# Fitting a nanobody to the surface of KdsC

The surface covered by this nanobody combined hydrophobic side chains, exposed backbone and scattered charges, spread over strands and their neighbouring helices and loops. It belonged to KdsC, the 3-deoxy-D-manno-octulosonate 8-phosphate phosphatase of a Betaproteobacteria bacterium.

Target sequence: MPARSDLSEAARRAKALRWMFFDVDGVMTDGSLYYDANGESMKRFSVLDGHGLKALKHAGIRIGILSGRSHPATAARARELGFDVVIQGAEHKGAAFDQVMADFSISAAECGHMGDDLPDLEIFSRVHFSATVPQAASAVLAAAHWVSQRAGGSGAVRDCCDFILQARQ

Starting nanobody (VHH) sequence: QVQLVESGGGLVQVGGSLRLSCVVSGSVDIPGITGWYRQAPGKRREMVADIDGTDNPHYAGSVKGRFTISRDNAKKTSYLQMNNVKPEDTGVYYCRLFGDGDYWGQGTQVTVSS

In silico complex, binder last:
């Protein structure tokens, strides 16, 4: 577990945020892929995360999805939750993130990202606040500023939202 | 079928004011962020201001305190109020709607003269 000084650093970084981006698979979901003969058929999301994401928006933090995969279920859930930006099918997450920063004139000092796997490290090296889940790849766990208590798909995003909001008090 | 139509551009004197409007027709799956961008001759397009679904605005540093973005959901219209304009504000102003789709208007010319 990180030391208290490490959590104070994570809180200080979280306090500066104006934008928070999330991976989908393994973060908003448990990483399971539900396949039928036509490909991925559905995704499973946590109700707990929805409340947290709406609370971030009400606090003036813009929320985005930056995902390597693409699925209509992601778009449907994002629409329901009022996500400000949805990027799917990103082959190179670092480059996709750079494009979003340029497109919206966003300072990296105001951005966070929650991810669970090696492609997310490209975004971690760019953002001010990096968050992950307990089941993340070892390199991602080592690089993140903060790790949720709950697993992806089971409230990890809610933990992250609550942490950010608490740090901004 | 989403269309964005800008209006209100034209000639304005240094220190003057101008109001741009952007009307959105059609519907989008994720409403996202409505914004204003500009492009001066020989420069790349840059963000000026944008506003999200909870009415939280963001401004480029060069226009903060002088420009105000707002919207009227009933009219599906966003506005850019440009006050105390400077020669550097000259350019083509584009309305943008971005969410899971990316939609641009045709642009409206703003020319600041002394």
């Amino acid at each position: 577990m990180p030391a208290r000084s490490d959590l104070s650093e994570a809180a200080r970084r979280a306090k500066a945020l104006r934008w928070m981006f999330f991976d989908v698979d393994g973060v908003m979901t448990d990483g399971s892929l539900y396949y039928d003969a036509n490909g991925e058929s559905m995704k499973r999301f946590s109700v707990l995360d929805g409340h947290g994401l709406k609370a971030l928006k009400h606090a003036g933090i813009r929320i985005g999805i930056l995902s390597g995969r693409s699925h209509p279920a992601t778009a449907a859930r994002a629409r329901e939750l009022g996500f400000d930006v949805v990027i799917q099918g990103a082959e190179h997450k670092g480059a996709a993130f750079d494009q979003v920063m340029a497109d919206f004139s966003i300072s990296a000092a105001e951005c966070g990202h929650m991810g669970d796997d090696l492609p997310d490290l490209e975004i971690f090296s760019r953002v001010h606040f990096s968050a992950t889940v307990p089941q993340a790849a070892s390199a991602v766990l080592a690089a993140a500023h903060w790790v949720s208590q709950r697993a992806g798909g089971s409230g990890a995003v809610r933990d992250c939202c609550d942490f950010i909001l608490q740090a901004r008090q | 079928q989403v269309q964005l139509v800008e209006s209100g551009g034209g000639l304005v004197q240094v220190g003057g004011s101008l109001r741009l409007s952007c009307v959105v027709s059609g519907s989008v799956d994720i409403p996202g962020i409505t914004g204003w961008y500009r492009q001066a001759p020989g420069k790349r397009r840059e963000m000026v201001a944008d506003i999200d679904g909870t009415d939280n605005p963001h401004y480029a540093g060069s226009v903060k305190g002088r420009f105000t973005i707002s919207r009227d959901n009933a009219k599906k219209t966003s506005y850019l109020q440009m006050n105390n304009v400077k020669p550097e504000d000259t350019g083509v102003y584009y309305c943008r709607l971005f969410g899971d789709g990316d939609y641009w208007g045709q642009g409206t010319q703003v020319t600041v003269s002394s």

All structures and effects on binding were computed, not measured. Each trial made one or two swaps in the template, meaning the best design up to that point. Swaps were always in the binder, and target residues are labelled as such. Numbering runs sequentially along each chain and follows no antibody scheme.

## The CDR2 and CDR3 contacts

Trial 1 combined D52→T in CDR2 with R96→T in CDR3. D52 had formed a salt bridge with target R62 while lying near the like charge of target D84, and R96 had paired with target D103. Predicted binding showed a loss relative to the template, which stayed in place. The variant could not be placed reliably, but giving up the salt bridges was a plausible cost.

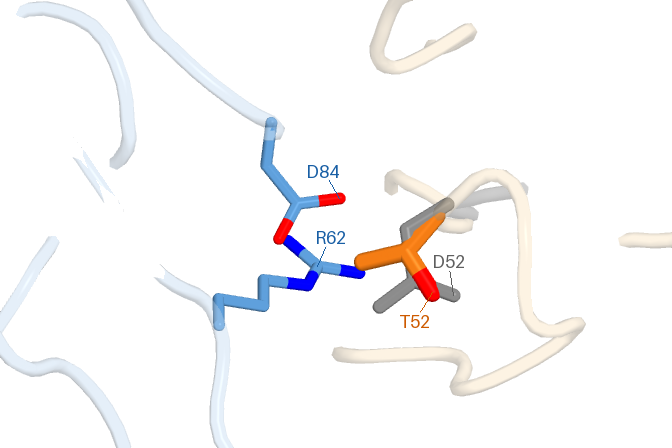
D52→T overlaid on the earlier pose near target R62 and D84, with the old side chain gray, the new one orange and target residues blue. Each close-up shows one of several predicted models, with close polar atoms joined by dashes; only those that persist from model to model count as bonds in the text.

Trial 2 made N56→E and F98→D. The backbone of N56 had hydrogen-bonded to target R62, and F98 had rested against target V85, I87 and F104. With these swaps, the modelled hold on the target loosened greatly. No dependable structure emerged. Burying a carboxylate among hydrophobic residues is usually expensive, so I suspected F98→D, although its effect was not isolated.

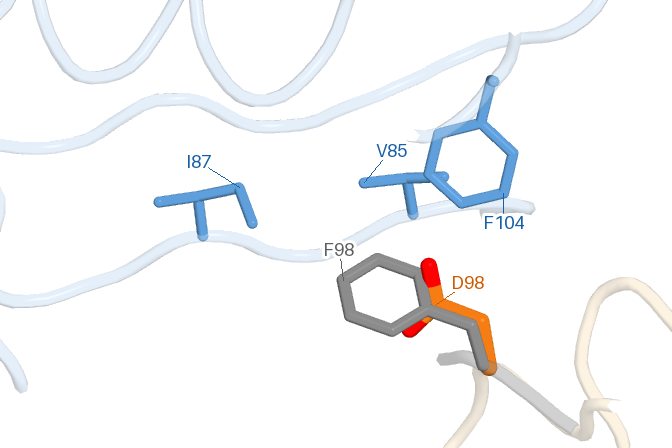
F98→D overlaid on the earlier pose, with target V85, I87 and F104.

Trial 3 tried D52→N, between target R62 and D84, along with F98→Y, at the same hydrophobic patch. The predicted effect on binding was strongly positive, and both swaps entered the template.

N52 hydrogen-bonded to target D84, while Y98 kept contact with target V85 and F104 and added a hydrogen bond to the backbone of target V86. Elsewhere, N56 and H58 gained hydrogen bonds to target R62 and S105 respectively, and I30 and I33 lost some packing. The amide probably turned a repulsion into an attraction, while tyrosine offered a polar group without sacrificing the ring.

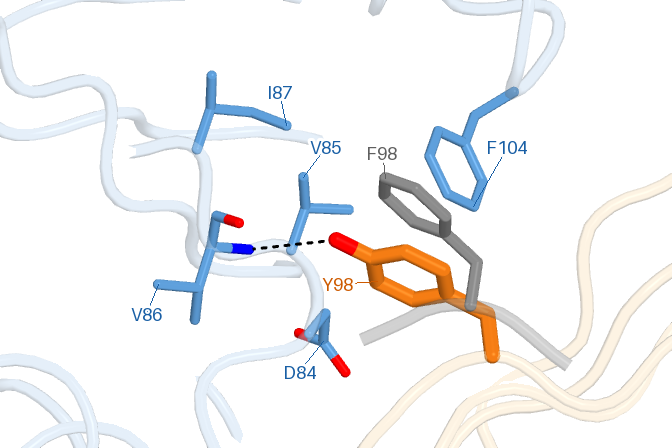
F98→Y beside target V85, V86, I87 and F104.

Trial 4 replaced two prolines, through P31→N in CDR1 and P57→L in CDR2. P31 had made no lasting contact, and P57 had a backbone hydrogen bond to target R18. Computed binding showed a gain over the template, so both were carried forward.

L57 kept that bond, and N31 had no steady partner either. K64 moved away from the like charge of target R18, but binder D102 came near target D103. These contacts did not clearly explain the gain, though removing prolines may have let the loops settle differently.

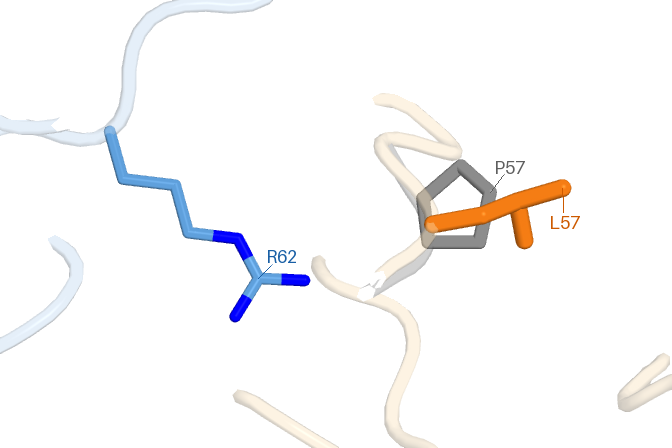
P57→L with target R62.

## Around the hydrophobic patch

Trial 5 paired N56→D with D100→W. N56 had hydrogen-bonded to target R62 and the backbone of target G60, and D100 had formed a salt bridge with target R79. The binder's predicted hold loosened sharply, and its position became uncertain. Aspartate cannot donate a side-chain hydrogen bond as asparagine does, and tryptophan is bulky, so either swap could have contributed.

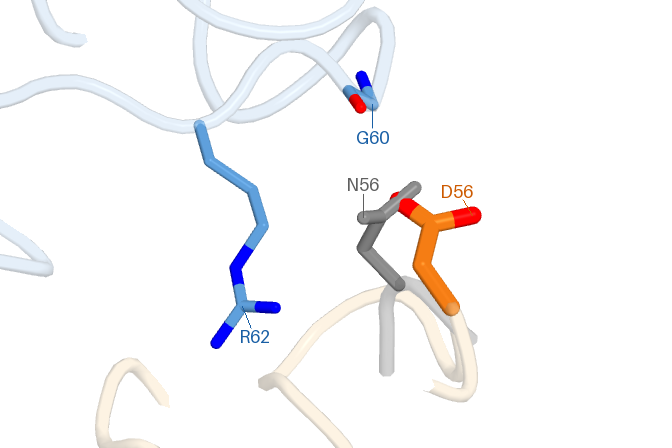
N56→D beside target G60 and R62.

Trial 6 made I33→Y, where the CDR1 isoleucine had touched target D84 and F104, and D100→Q, at the salt bridge to target R79. The computed effect on binding was strongly negative. There was no trustworthy pose to inspect. Tyrosine may have been too large for the space, though the charge at position 100 disappeared at the same time.

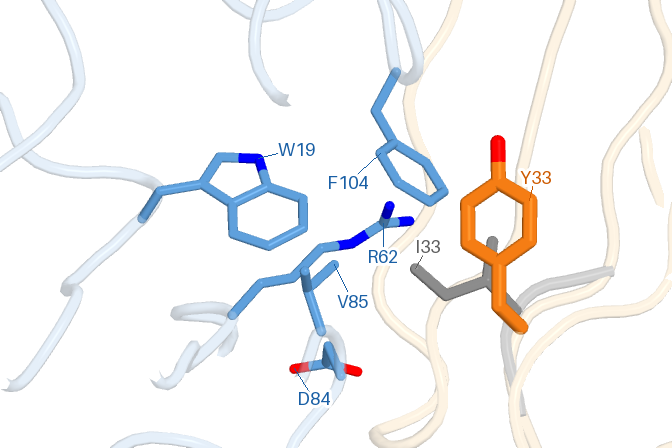
I33→Y overlaid on the earlier pose, with target W19, R62, D84 and F104.

Trial 7 introduced N52→R and Y98→H. N52 had hydrogen-bonded to target D84, and Y98 had lain against target V85 and F104. For predicted binding, the result was a large loss relative to the template, and the new contacts were unresolved. Arginine might have been too long to use the nearby aspartate, and the smaller, more polar histidine might have covered the patch poorly.

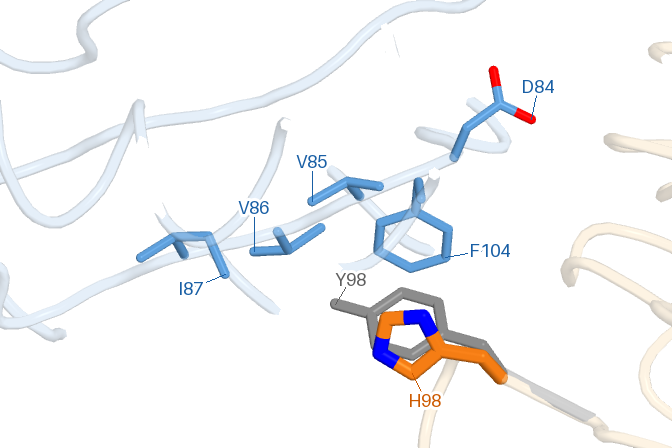
Y98→H overlaid on the earlier pose, with target V85, V86 and F104.

Trial 8 combined H58→V, at a contact with target S105, and Y98→K, at the contact with target V85 and F104. The modelled grip became far looser, with no well-defined binding mode. As with aspartate in trial 2, a charged residue seemed a poor substitute for the ring at 98, but valine at 58 could have shared the blame.

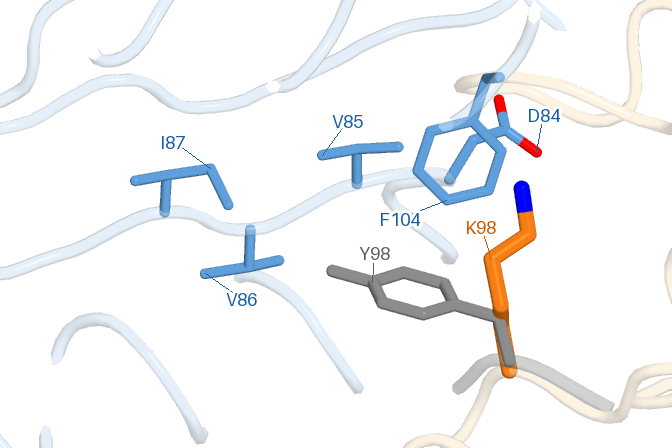
Y98→K overlaid on the earlier pose, with target V85, I87 and F104.

## The charged residues of CDR3

Trial 9 tested D100→F alone, replacing the partner of target R79. The predicted effect on binding was about neutral, and the template kept D100. F100 leaned against target R79, and binder D102 no longer sat close to target D103. The salt bridge therefore looked replaceable, perhaps because packing compensated for it. That shifted suspicion toward N56→D and I33→Y in trials 5 and 6, without proving either responsible.

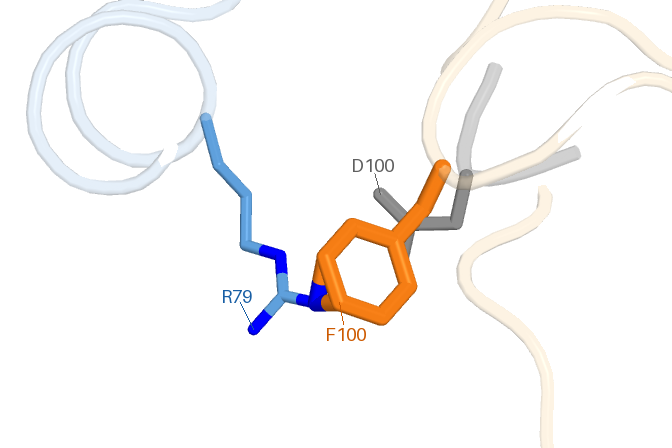
D100→F beside target R79.

Trial 10 made R96→S and D100→E. R96 had formed a salt bridge with target D103 and touched target F104, while D100 had paired with target R79. Computed binding fell far below that of the template, and the complex could not be modelled with confidence. Since glutamate preserved the charge at a position that had tolerated phenylalanine, losing R96 was the likelier cause.

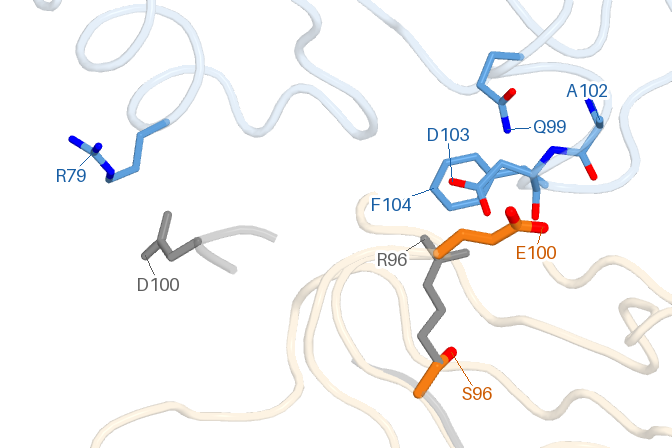
R96→S and D100→E overlaid on the earlier pose, with target R79, D103 and F104.

## The surface around target R62 and F104

Trial 11 was the single swap H58→R, at the CDR2 histidine that had rested on target S105. With it, the predicted hold tightened, and R58 joined the template.

The arginine lay against target W19 and R62 and hydrogen-bonded to the backbone of target F104 and S105. Framework M47 gained a backbone hydrogen bond to target S105, N52 packed against target R62, and R96 bonded to the backbone of target D103. Arginine's reach and hydrogen-bond donors apparently outweighed the cost of approaching the positive charge of target R62. Judging by charge alone would have missed this swap.

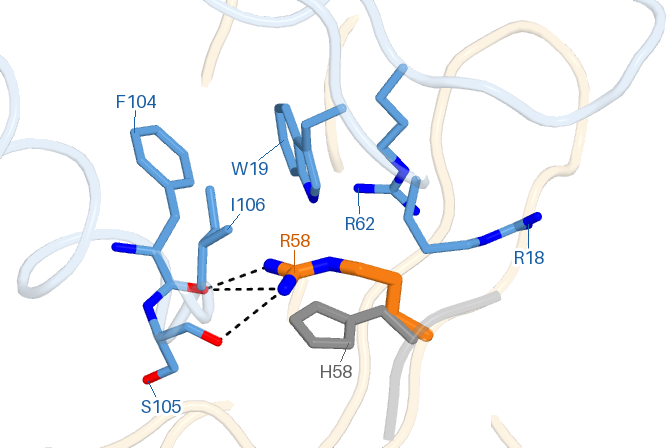
H58→R among target W19, R62, F104 and S105.

Trial 12 combined D50→E with N56→Y. D50 had formed a salt bridge with target R62, and N56 had hydrogen-bonded to target G60 and R62. The modelled effect on binding was strongly negative, leaving no reliable geometry. Both swaps enlarged side chains around the same target arginine, so crowding was a reasonable guess, even with the charge preserved.

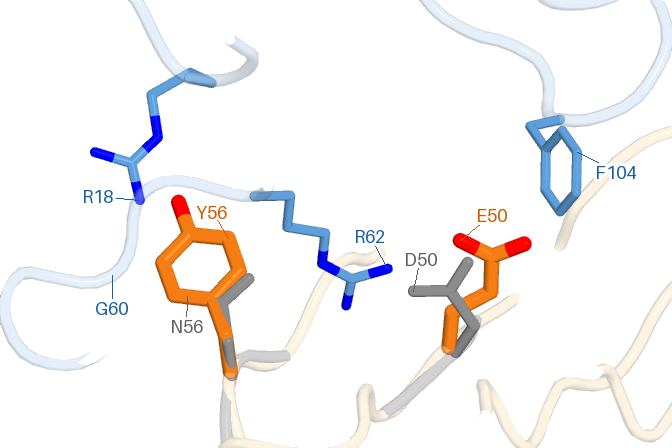
D50→E and N56→Y overlaid on the earlier pose, with target R18, G60 and R62.

Trial 13 made R96→W and Y98→L. R96 had engaged target D103 and F104, and Y98 had contacted target V85, V86 and F104. Predicted binding showed a large loss against the template, and the binder's placement was unclear. Hydrophobic bulk probably could not replace the salt bridge and the tyrosine's fit, though the two costs could not be separated.

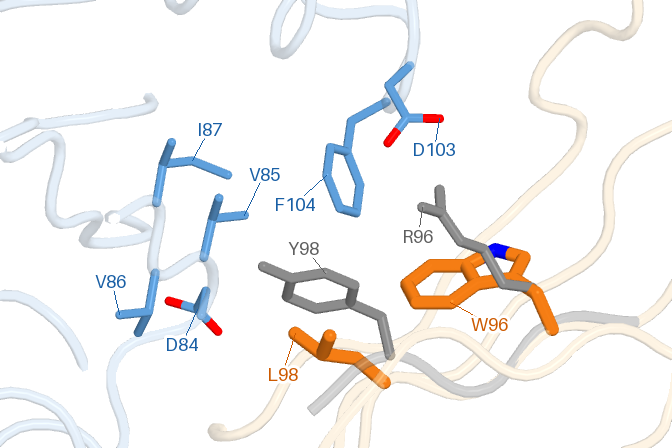
R96→W and Y98→L overlaid on the earlier pose, with target V85, V86, D103 and F104.

Trial 14 tested Y98→F alone, at the ring that had touched target V85 and F104 and hydrogen-bonded to the backbone of target V86. The computed hold loosened, so Y98 stayed. Phenylalanine kept the packing but lost the hydrogen bond. Because these residues differ only by a hydroxyl, this was good evidence that the hydroxyl mattered, and it suggested that tyrosine had supplied some of the gain in trial 3.

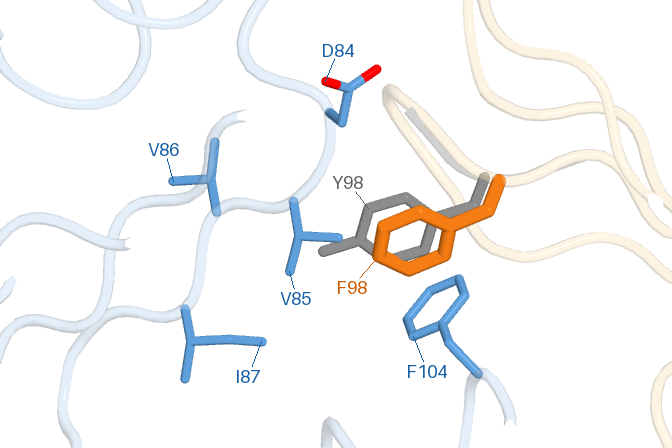
Y98→F beside target V85, V86 and F104.

Trial 15 paired N52→H with R58→Y. N52 had touched target R62 and bonded to target D84, while R58 had reached target W19, R62, F104 and S105. The predicted effect was strongly negative, and no convincing arrangement was found. Rigid rings may have been unable to reproduce the hydrogen bonds of the amide and the flexible arginine.

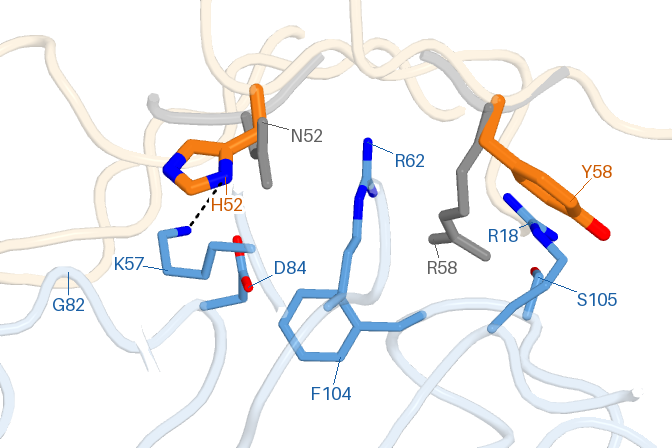
N52→H and R58→Y with target R62, D84, F104 and S105.

## Along CDR2 and CDR1

Trial 16 made N56→S, where asparagine had bonded to target R62 and the backbone of target G60. Computed binding came out roughly level with the template, which kept N56. Serine lost the contacts with target G60 but retained the hydrogen bonds to target R62. A small, neutral polar residue thus seemed sufficient. Glutamate, aspartate and tyrosine had appeared here only in losing pairs, so their own effects remained unknown.

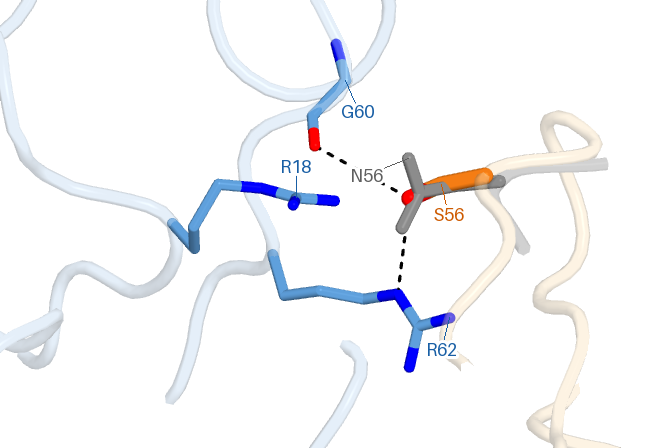
N56→S with target R18, G60 and R62.

Trial 17 tried V28→I, at a CDR1 residue without a persistent target contact. The modelled hold was essentially unchanged, and the swap was not kept. Isoleucine found no steady partner either, so its extra carbon presumably had nothing to bury against.

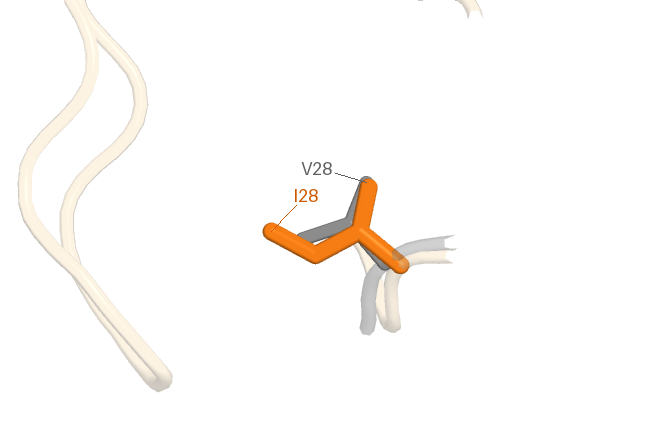
V28→I, with no target residue close enough to be drawn.

Trial 18 made I51→L, at a CDR2 residue that had only grazed target R62. The predicted effect on binding was about neutral, and I51 stayed. Leucine made similarly marginal contact, which probably explained why reshaping this side chain mattered so little.

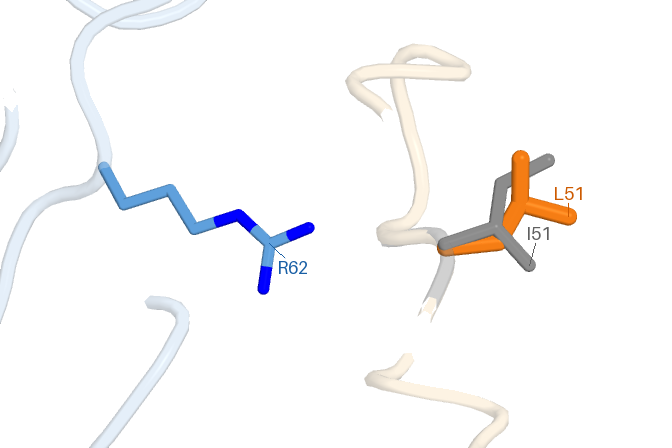
I51→L near target R62.

## The interface as a whole

The best design was the template from trial 11, carrying P31→N, D52→N, P57→L, H58→R and F98→Y. It was predicted to bind far better than the starting nanobody, and its interface was modelled with confidence.

Final sequence: QVQLVESGGGLVQVGGSLRLSCVVSGSVDINGITGWYRQAPGKRREMVADINGTDNLRYAGSVKGRFTISRDNAKKTSYLQMNNVKPEDTGVYYCRLYGDGDYWGQGTQVTVSS

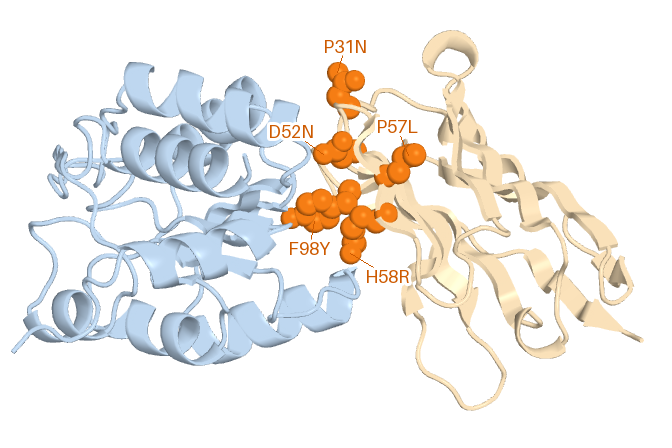
The final complex, with the target pale blue, the binder pale orange and side chains that differ from the start as orange spheres.

The predictions favored side chains that packed against this target while hydrogen-bonding to its exposed backbone. Single swaps supported two of them: tyrosine at 98, covering target V85 and F104 and bonding to V86, and arginine at 58, reaching the backbone of target F104 and S105.

Paired swaps gave less direct support for a neutral amide at 52 facing target D84, arginine at 96 facing target D103, aspartate at 50 facing target R62, and a modest aliphatic side chain at 33. Replacing the prolines at 31 and 57 was favored as a pair. Position 56 accepted asparagine or serine, 100 accepted aspartate or phenylalanine, and 28 and 51 tolerated conservative changes.

The designs that the predictions disfavored had lost the tyrosine at 98 or the arginine at 96, put bulky residues at 33, 52 or 56, or placed an acid at 56. Most of those swaps came in pairs, so they were warnings about a position more than verdicts on a single residue.